Interviewer: The target is a multi-ubiquitin domain-containing protein from an unclassified Rhizobium.

Target sequence: MTETGTANEHGNEKEQAMTRHLENADGQGQILIGERLSPVAYQVSVEEIDGRYQASVSLHAPRDWLLKQGFKSRATLILANGDRTDVGHDGPVDIGDNVSVILSGAPQSFDDQASLVEKFPELKLGEA

Starting nanobody, numbered sequentially: EVQLVESGGGLVQAGGSLRLSCVASGISSSLKYAAWYRQPPGNERDWVATILGGVPMYADSVKGRFTVSRDNAKNTLYLQMNSLEPEDTATYYCWDERNEIWGQGTLVTVSS

All structures and outcomes here are computed predictions, not laboratory measurements.

What does G53R do in the binder's CDR2?

Designer: Predicted affinity decreases. Gly53 lies just within reach of the target's Gln28 and Ala41, and with arginine the complex cannot be modelled reliably. A long, charged side chain may fit poorly there.

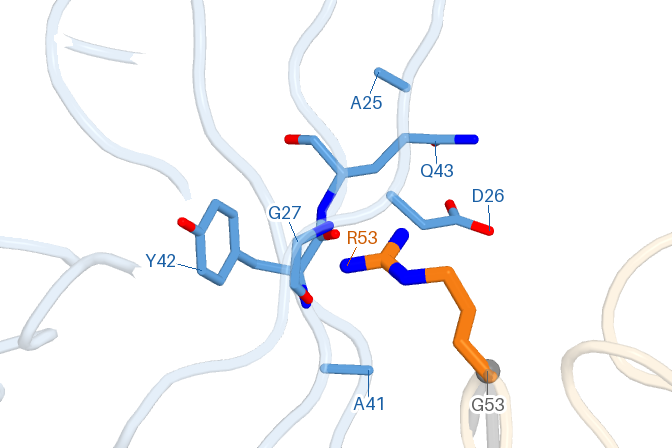
G53R, overlaid on the earlier pose near target Asp26, Ala41 and Gln43, with the old side chain gray, the new one orange and target residues blue. Dashes in these pictures mark polar contacts in a single prediction; the text counts only contacts that most of the models share.

Interviewer: And G53H?

Designer: That is also a poorer predicted binder, with no dependable pose. A rigid, polar ring may be awkward beside the small, nonpolar target Ala41.

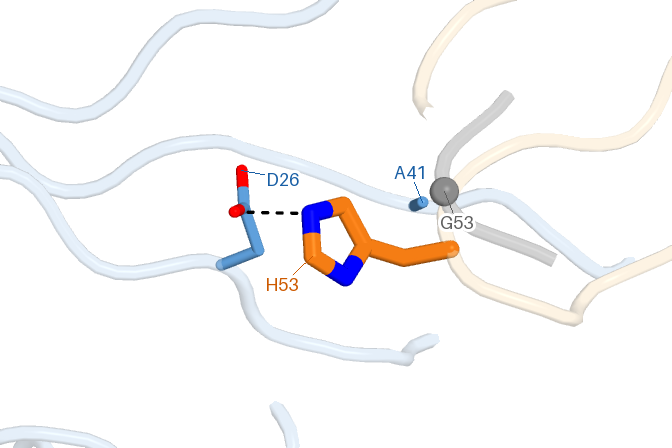
G53H with target Asp26 and Ala41.

Interviewer: What about Y33L, in CDR1?

Designer: It is computed to be unfavorable. Tyr33 hydrogen-bonds to target Asp26, and with leucine the binder's placement becomes uncertain. Leucine lacks both the hydroxyl and the ring, so this design cannot tell us which matters.

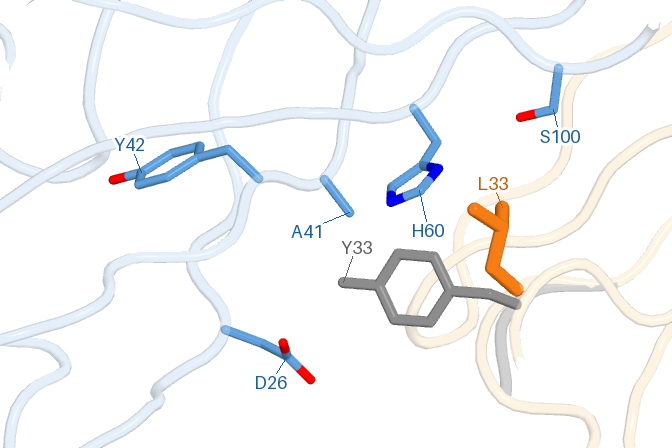
Y33L, overlaid on the earlier pose near target Asp26 and His60.

Interviewer: Suppose CDR2 takes T50I, V55G and Y58L together.

Designer: The design is expected to be a weaker binder. Thr50 rests against target Pro62, Val55 covers target Gln28, Pro39, Val40 and Ala41, and Tyr58 has no consistent partner. Glycine removes the valine's hydrophobic surface, but with the changes combined and no clear pose, none can be singled out.

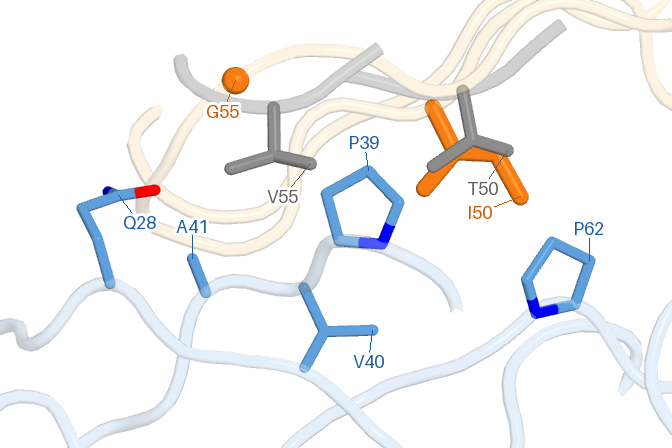
V55G and T50I with target Gln28, Pro39, Val40, Ala41 and Pro62.

Interviewer: How about L52Y, M57P and Y58F, in the same region?

Designer: Predicted affinity decreases, and the pose is again unreliable. Leu52 normally meets target His60, while Met57 lies against target Pro62 and Trp65. Tyrosine adds bulk and proline constrains the backbone, so either could disturb that fit.

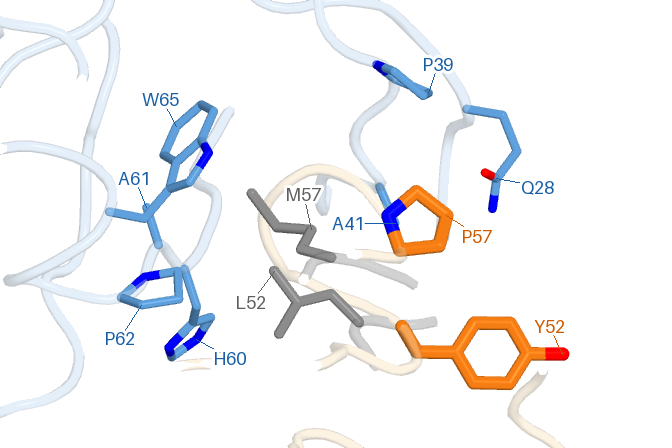
L52Y and M57P with target His60, Pro62 and Trp65.

Interviewer: What happens with Y33R?

Designer: It gives a poorer predicted binder. Arginine could in principle replace the tyrosine's hydrogen bond to target Asp26 with a salt bridge, but no convincing complex emerges. Since leucine also fares poorly, the aromatic ring may be what counts.

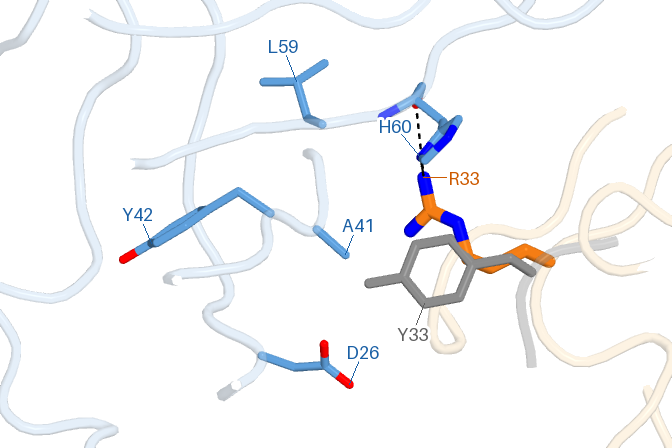
Y33R with target Asp26 and His60.

Interviewer: And T50S alone?

Designer: Predicted affinity increases. Serine, a methyl group smaller, only grazes target Pro62, while binder Leu52 now reaches target Ala61 and Pro62, and binder Glu97 settles against target Ser100. Binder Tyr33 loses its bond to target Asp26, and binder Trp102 leaves target Val99. The smaller residue may let CDR2 seat more closely. This becomes the working design.

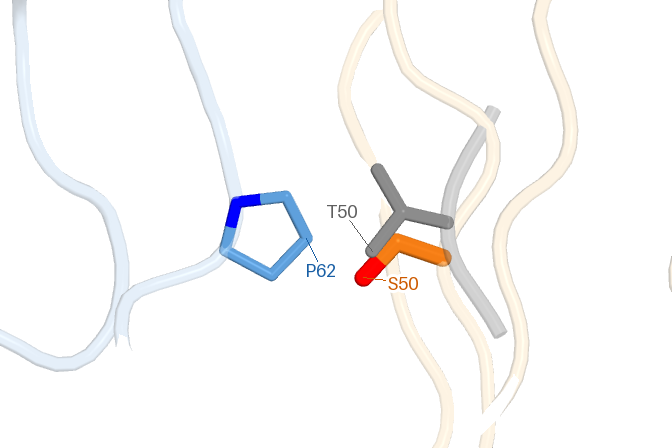
T50S with target Pro62.

Interviewer: What does G53L do on that background?

Designer: It is a far better predicted binder. The glycine offers a backbone hydrogen bond to target Gln28, whereas leucine lays a side chain against target Asp26 and Ala41. Binder Lys32 gives up its salt bridge to that aspartate, so filling the space with a nonpolar group seems worth more than those polar links. G53L joins T50S in the working design.

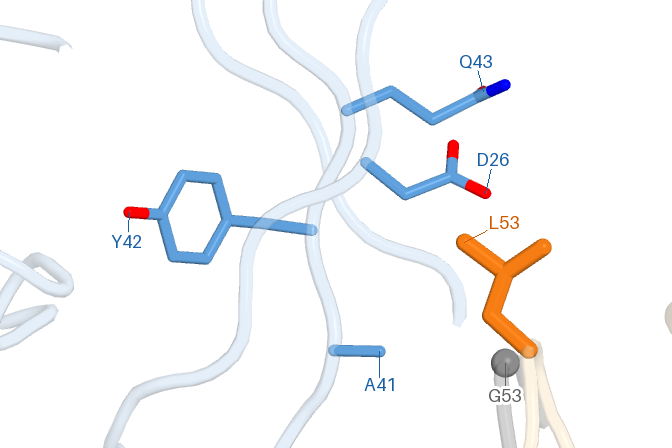
G53L with target Asp26, Ala41, Tyr42 and Gln43.

Interviewer: How does Y33F compare?

Designer: Predicted affinity is essentially unchanged. Tyr33 now leans on target His60, and phenylalanine does the same, which suggests the hydroxyl is dispensable. In CDR3, Trp95 takes over from Glu97 in hydrogen-bonding to target Ser100. The working design keeps tyrosine.

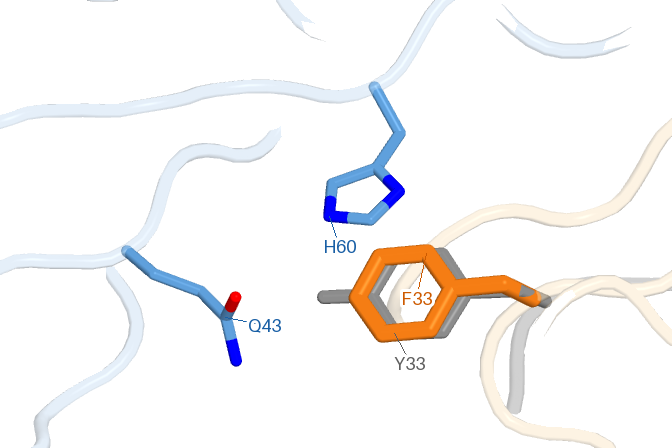
Y33F with target Gln43 and His60.

Interviewer: What about reversing a CDR3 charge with E100R?

Designer: It is computed to be about neutral and is not kept. Binder Glu100 only brushes target Asn98, while arginine forms a salt bridge with target Asp97. Binder Tyr37 and Arg45 also engage target Asn98, but binder Trp95 loses its packing against target Ser100. The added polar contacts bring no net gain.

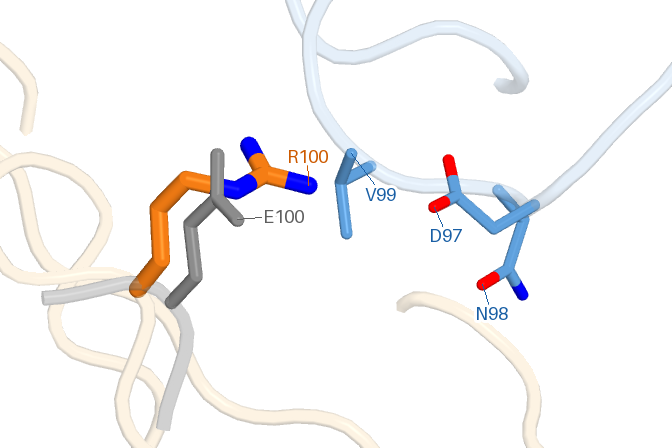
E100R with target Asp97, Asn98 and Val99.

Interviewer: And E97G, also in CDR3?

Designer: That is expected to bind about as well as the working design, which stays as it is. Binder Glu97 touches and hydrogen-bonds to target His60 and Ser100, and glycine keeps none of this. Perhaps those bonds only just repay the cost of taking a charged group out of water.

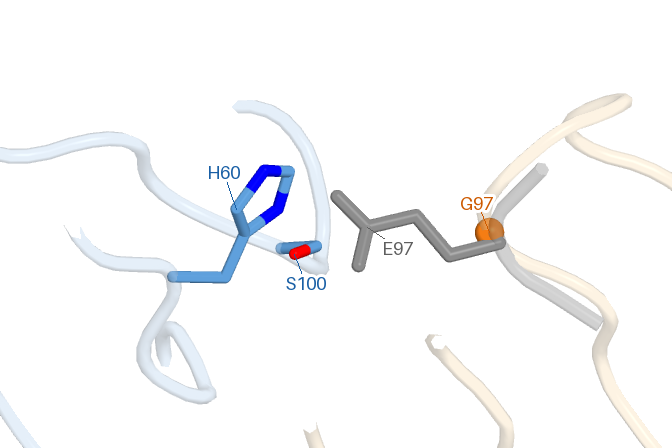
E97G with target His60 and Ser100.

Interviewer: What comes of L53F?

Designer: Predicted affinity decreases sharply. Phenylalanine still meets target Asp26 and makes a backbone hydrogen bond to target Gln28, but loses target Ala41. Binder Tyr33 trades target His60 for a bond to Asp26, and binder Leu52 comes away from target His60 and Ala61. The ring appears to fit less well than leucine and to unsettle its neighbors.

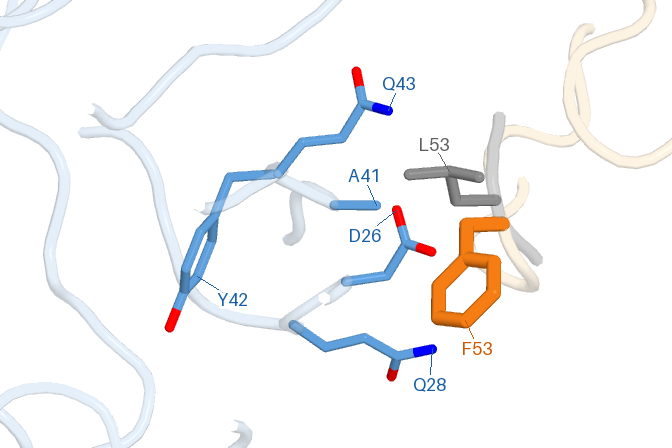
L53F with target Asp26, Gln28 and Ala41.

Interviewer: Take S30N and Y33F in CDR1, with G54K in CDR2.

Designer: Together they are computed to be favorable. Position 30 has no lasting target contact either way, Phe33 stays against target His60, and Lys54 just reaches target Gln28. The hydrogen bond to target Ser100 again passes from binder Glu97 to Trp95. Y33F alone is neutral, so the other changes or the combination presumably matter, though the contacts do not show how. All three enter the working design.

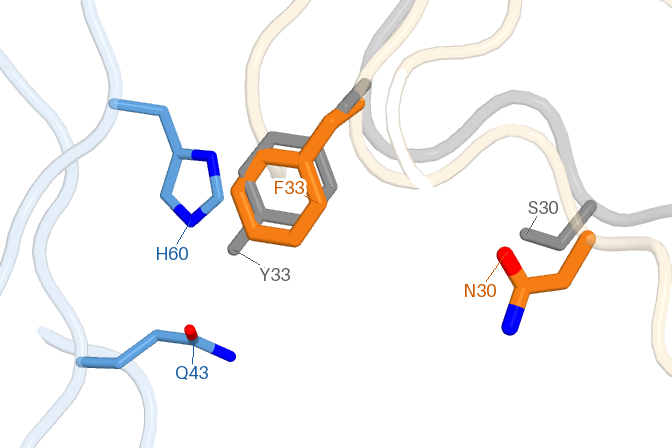
Y33F and S30N with target Gln43 and His60.

Interviewer: What does E100R do in this setting?

Designer: Here it makes a much poorer predicted binder. The arginine forms no salt bridge with target Asp97 and only skims target His60, Asn98 and Ser100. Binder Arg98 pairs with target Asp26, but binder Phe33 moves from target His60 to Asp26, Trp47 loses target Asp64, and Leu52 loses target Pro62. A change that is harmless in one background can apparently disrupt packing in another.

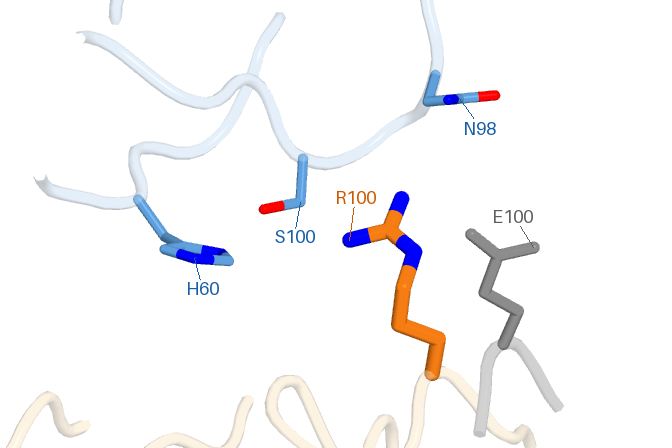
E100R with target His60, Asn98 and Ser100.

Interviewer: And S29A, S50T and E100R together?

Designer: Predicted affinity decreases. Position 29, in CDR1, stays clear of the target, and Arg100 makes only glancing contact. Thr50 presses against target Pro62 as binder Leu52 leaves it, while binder Phe33 swaps target His60 for Asp26 and Ala41. The contacts do not explain why the drop is milder than with E100R alone.

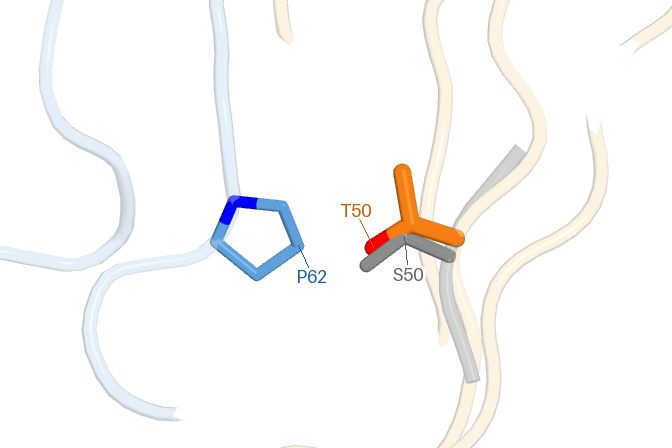
S50T with target Pro62.

Interviewer: What about S50T by itself?

Designer: It is expected to be a much weaker binder. Threonine makes fuller contact with target Pro62, but the pose shifts: binder Leu52 loses that proline, Val55 loses target Ala41, and Phe33 slides from target His60 to Asp26. This mirrors T50S and suggests that the extra methyl keeps its neighbors from seating.

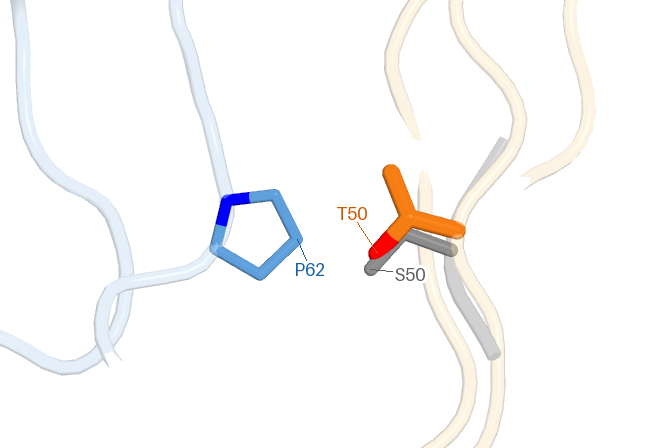
S50T with target Pro62.

Interviewer: How do S50K, K54F and M57V fare?

Designer: They are computed to be strongly unfavorable, with no trustworthy pose. Lysine puts length and charge beside target Pro62, phenylalanine adds a ring near target Gln28, and valine shortens the side chain that reaches target Pro62 and Trp65. Crowding at position 50 is plausible, but the effects cannot be separated.

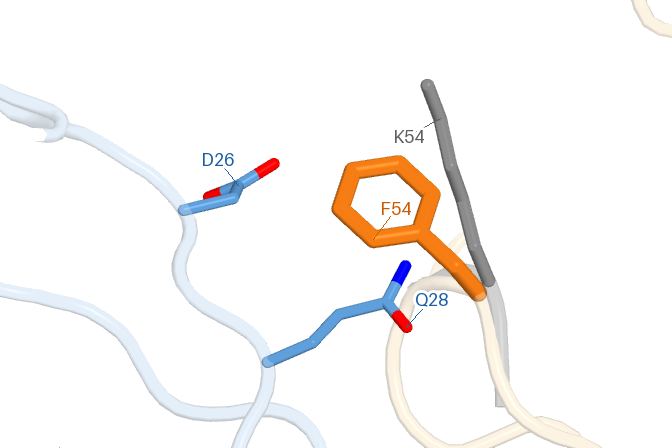
K54F, overlaid on the earlier pose near target Asp26 and Gln28.

Interviewer: And N30S, F33Y and S50T?

Designer: That combination is a far poorer predicted binder. Position 30 remains out of contact, and Tyr33 bonds to target Asp26 and touches Gln43 instead of His60. With Thr50 against target Pro62, binder Leu52 again loses it, and Val55 loses target Gln28 and Ala41. S50T alone causes a large drop, so it could account for this one.

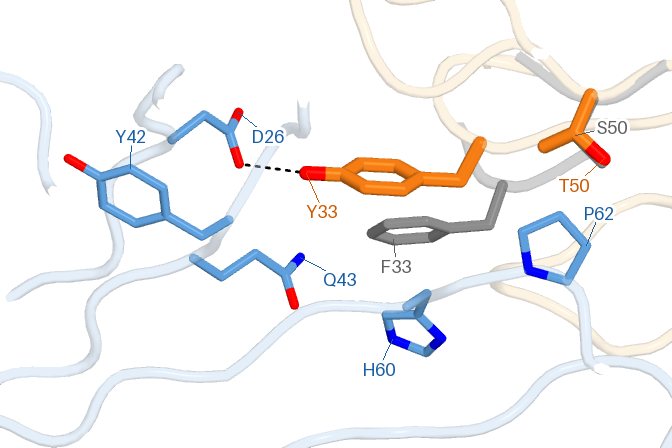
F33Y and S50T with target Asp26, Gln43, His60 and Pro62.

Interviewer: What does S28G do in CDR1?

Designer: Predicted affinity decreases greatly. Neither serine nor glycine holds a contact with the target, although binder Leu52 loses target Pro62. Glycine might loosen the loop, but the contacts offer little explanation for so large an effect.

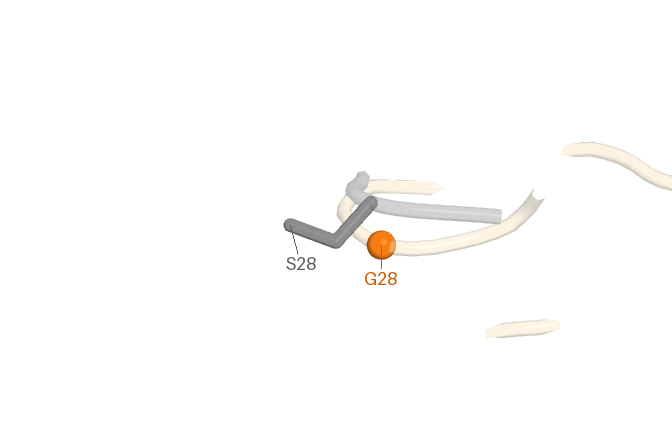
S28G, with the old binder overlaid on the new pose and no target residue close enough to draw.

Interviewer: Which design is best overall?

Designer: The one carrying S30N, Y33F, T50S, G53L and G54K. It is a far better predicted binder than the start, and its interface is modelled with confidence.

Final sequence: EVQLVESGGGLVQAGGSLRLSCVASGISSNLKFAAWYRQPPGNERDWVASILLKVPMYADSVKGRFTVSRDNAKNTLYLQMNSLEPEDTATYYCWDERNEIWGQGTLVTVSS

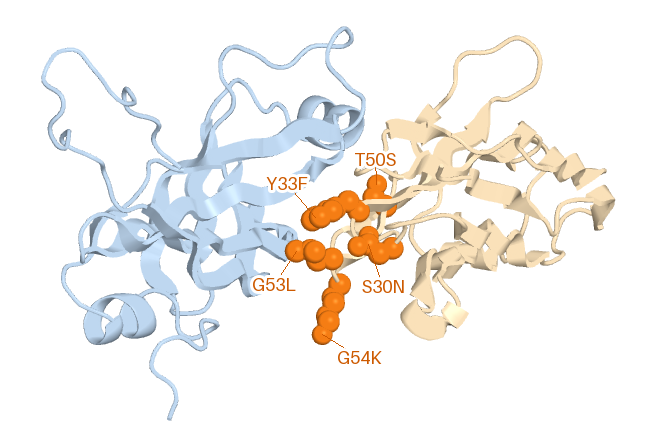
The final complex, with the target pale blue, the binder pale orange and side chains that differ from the start as orange spheres.

Interviewer: What does this target want from a binder?

Designer: The predictions favor nonpolar packing across the target's His60 to Pro62 stretch and around its Ala41. On the binder, that means an aromatic ring at 33 against His60, a small serine at 50 that leaves Leu52 room to reach Pro62, and leucine at 53 against Asp26 and Ala41.

Binder Val55 covers target Gln28 and Pro39 to Ala41, while Trp47 and Met57 meet target Pro62 and Trp65. Binder Tyr37 and Trp95 flank target Val99, and binder Asp60 pairs with target Lys68. These positions are not tested individually, so their importance is inferred.

Polar contacts seem more negotiable: binder Glu97 can be removed with little predicted effect, and a salt bridge from Arg100 adds nothing overall. The predictions argue against threonine at 50, arginine, histidine or phenylalanine at 53, leucine or arginine at 33, and, in the final background, glycine at 28 or arginine at 100.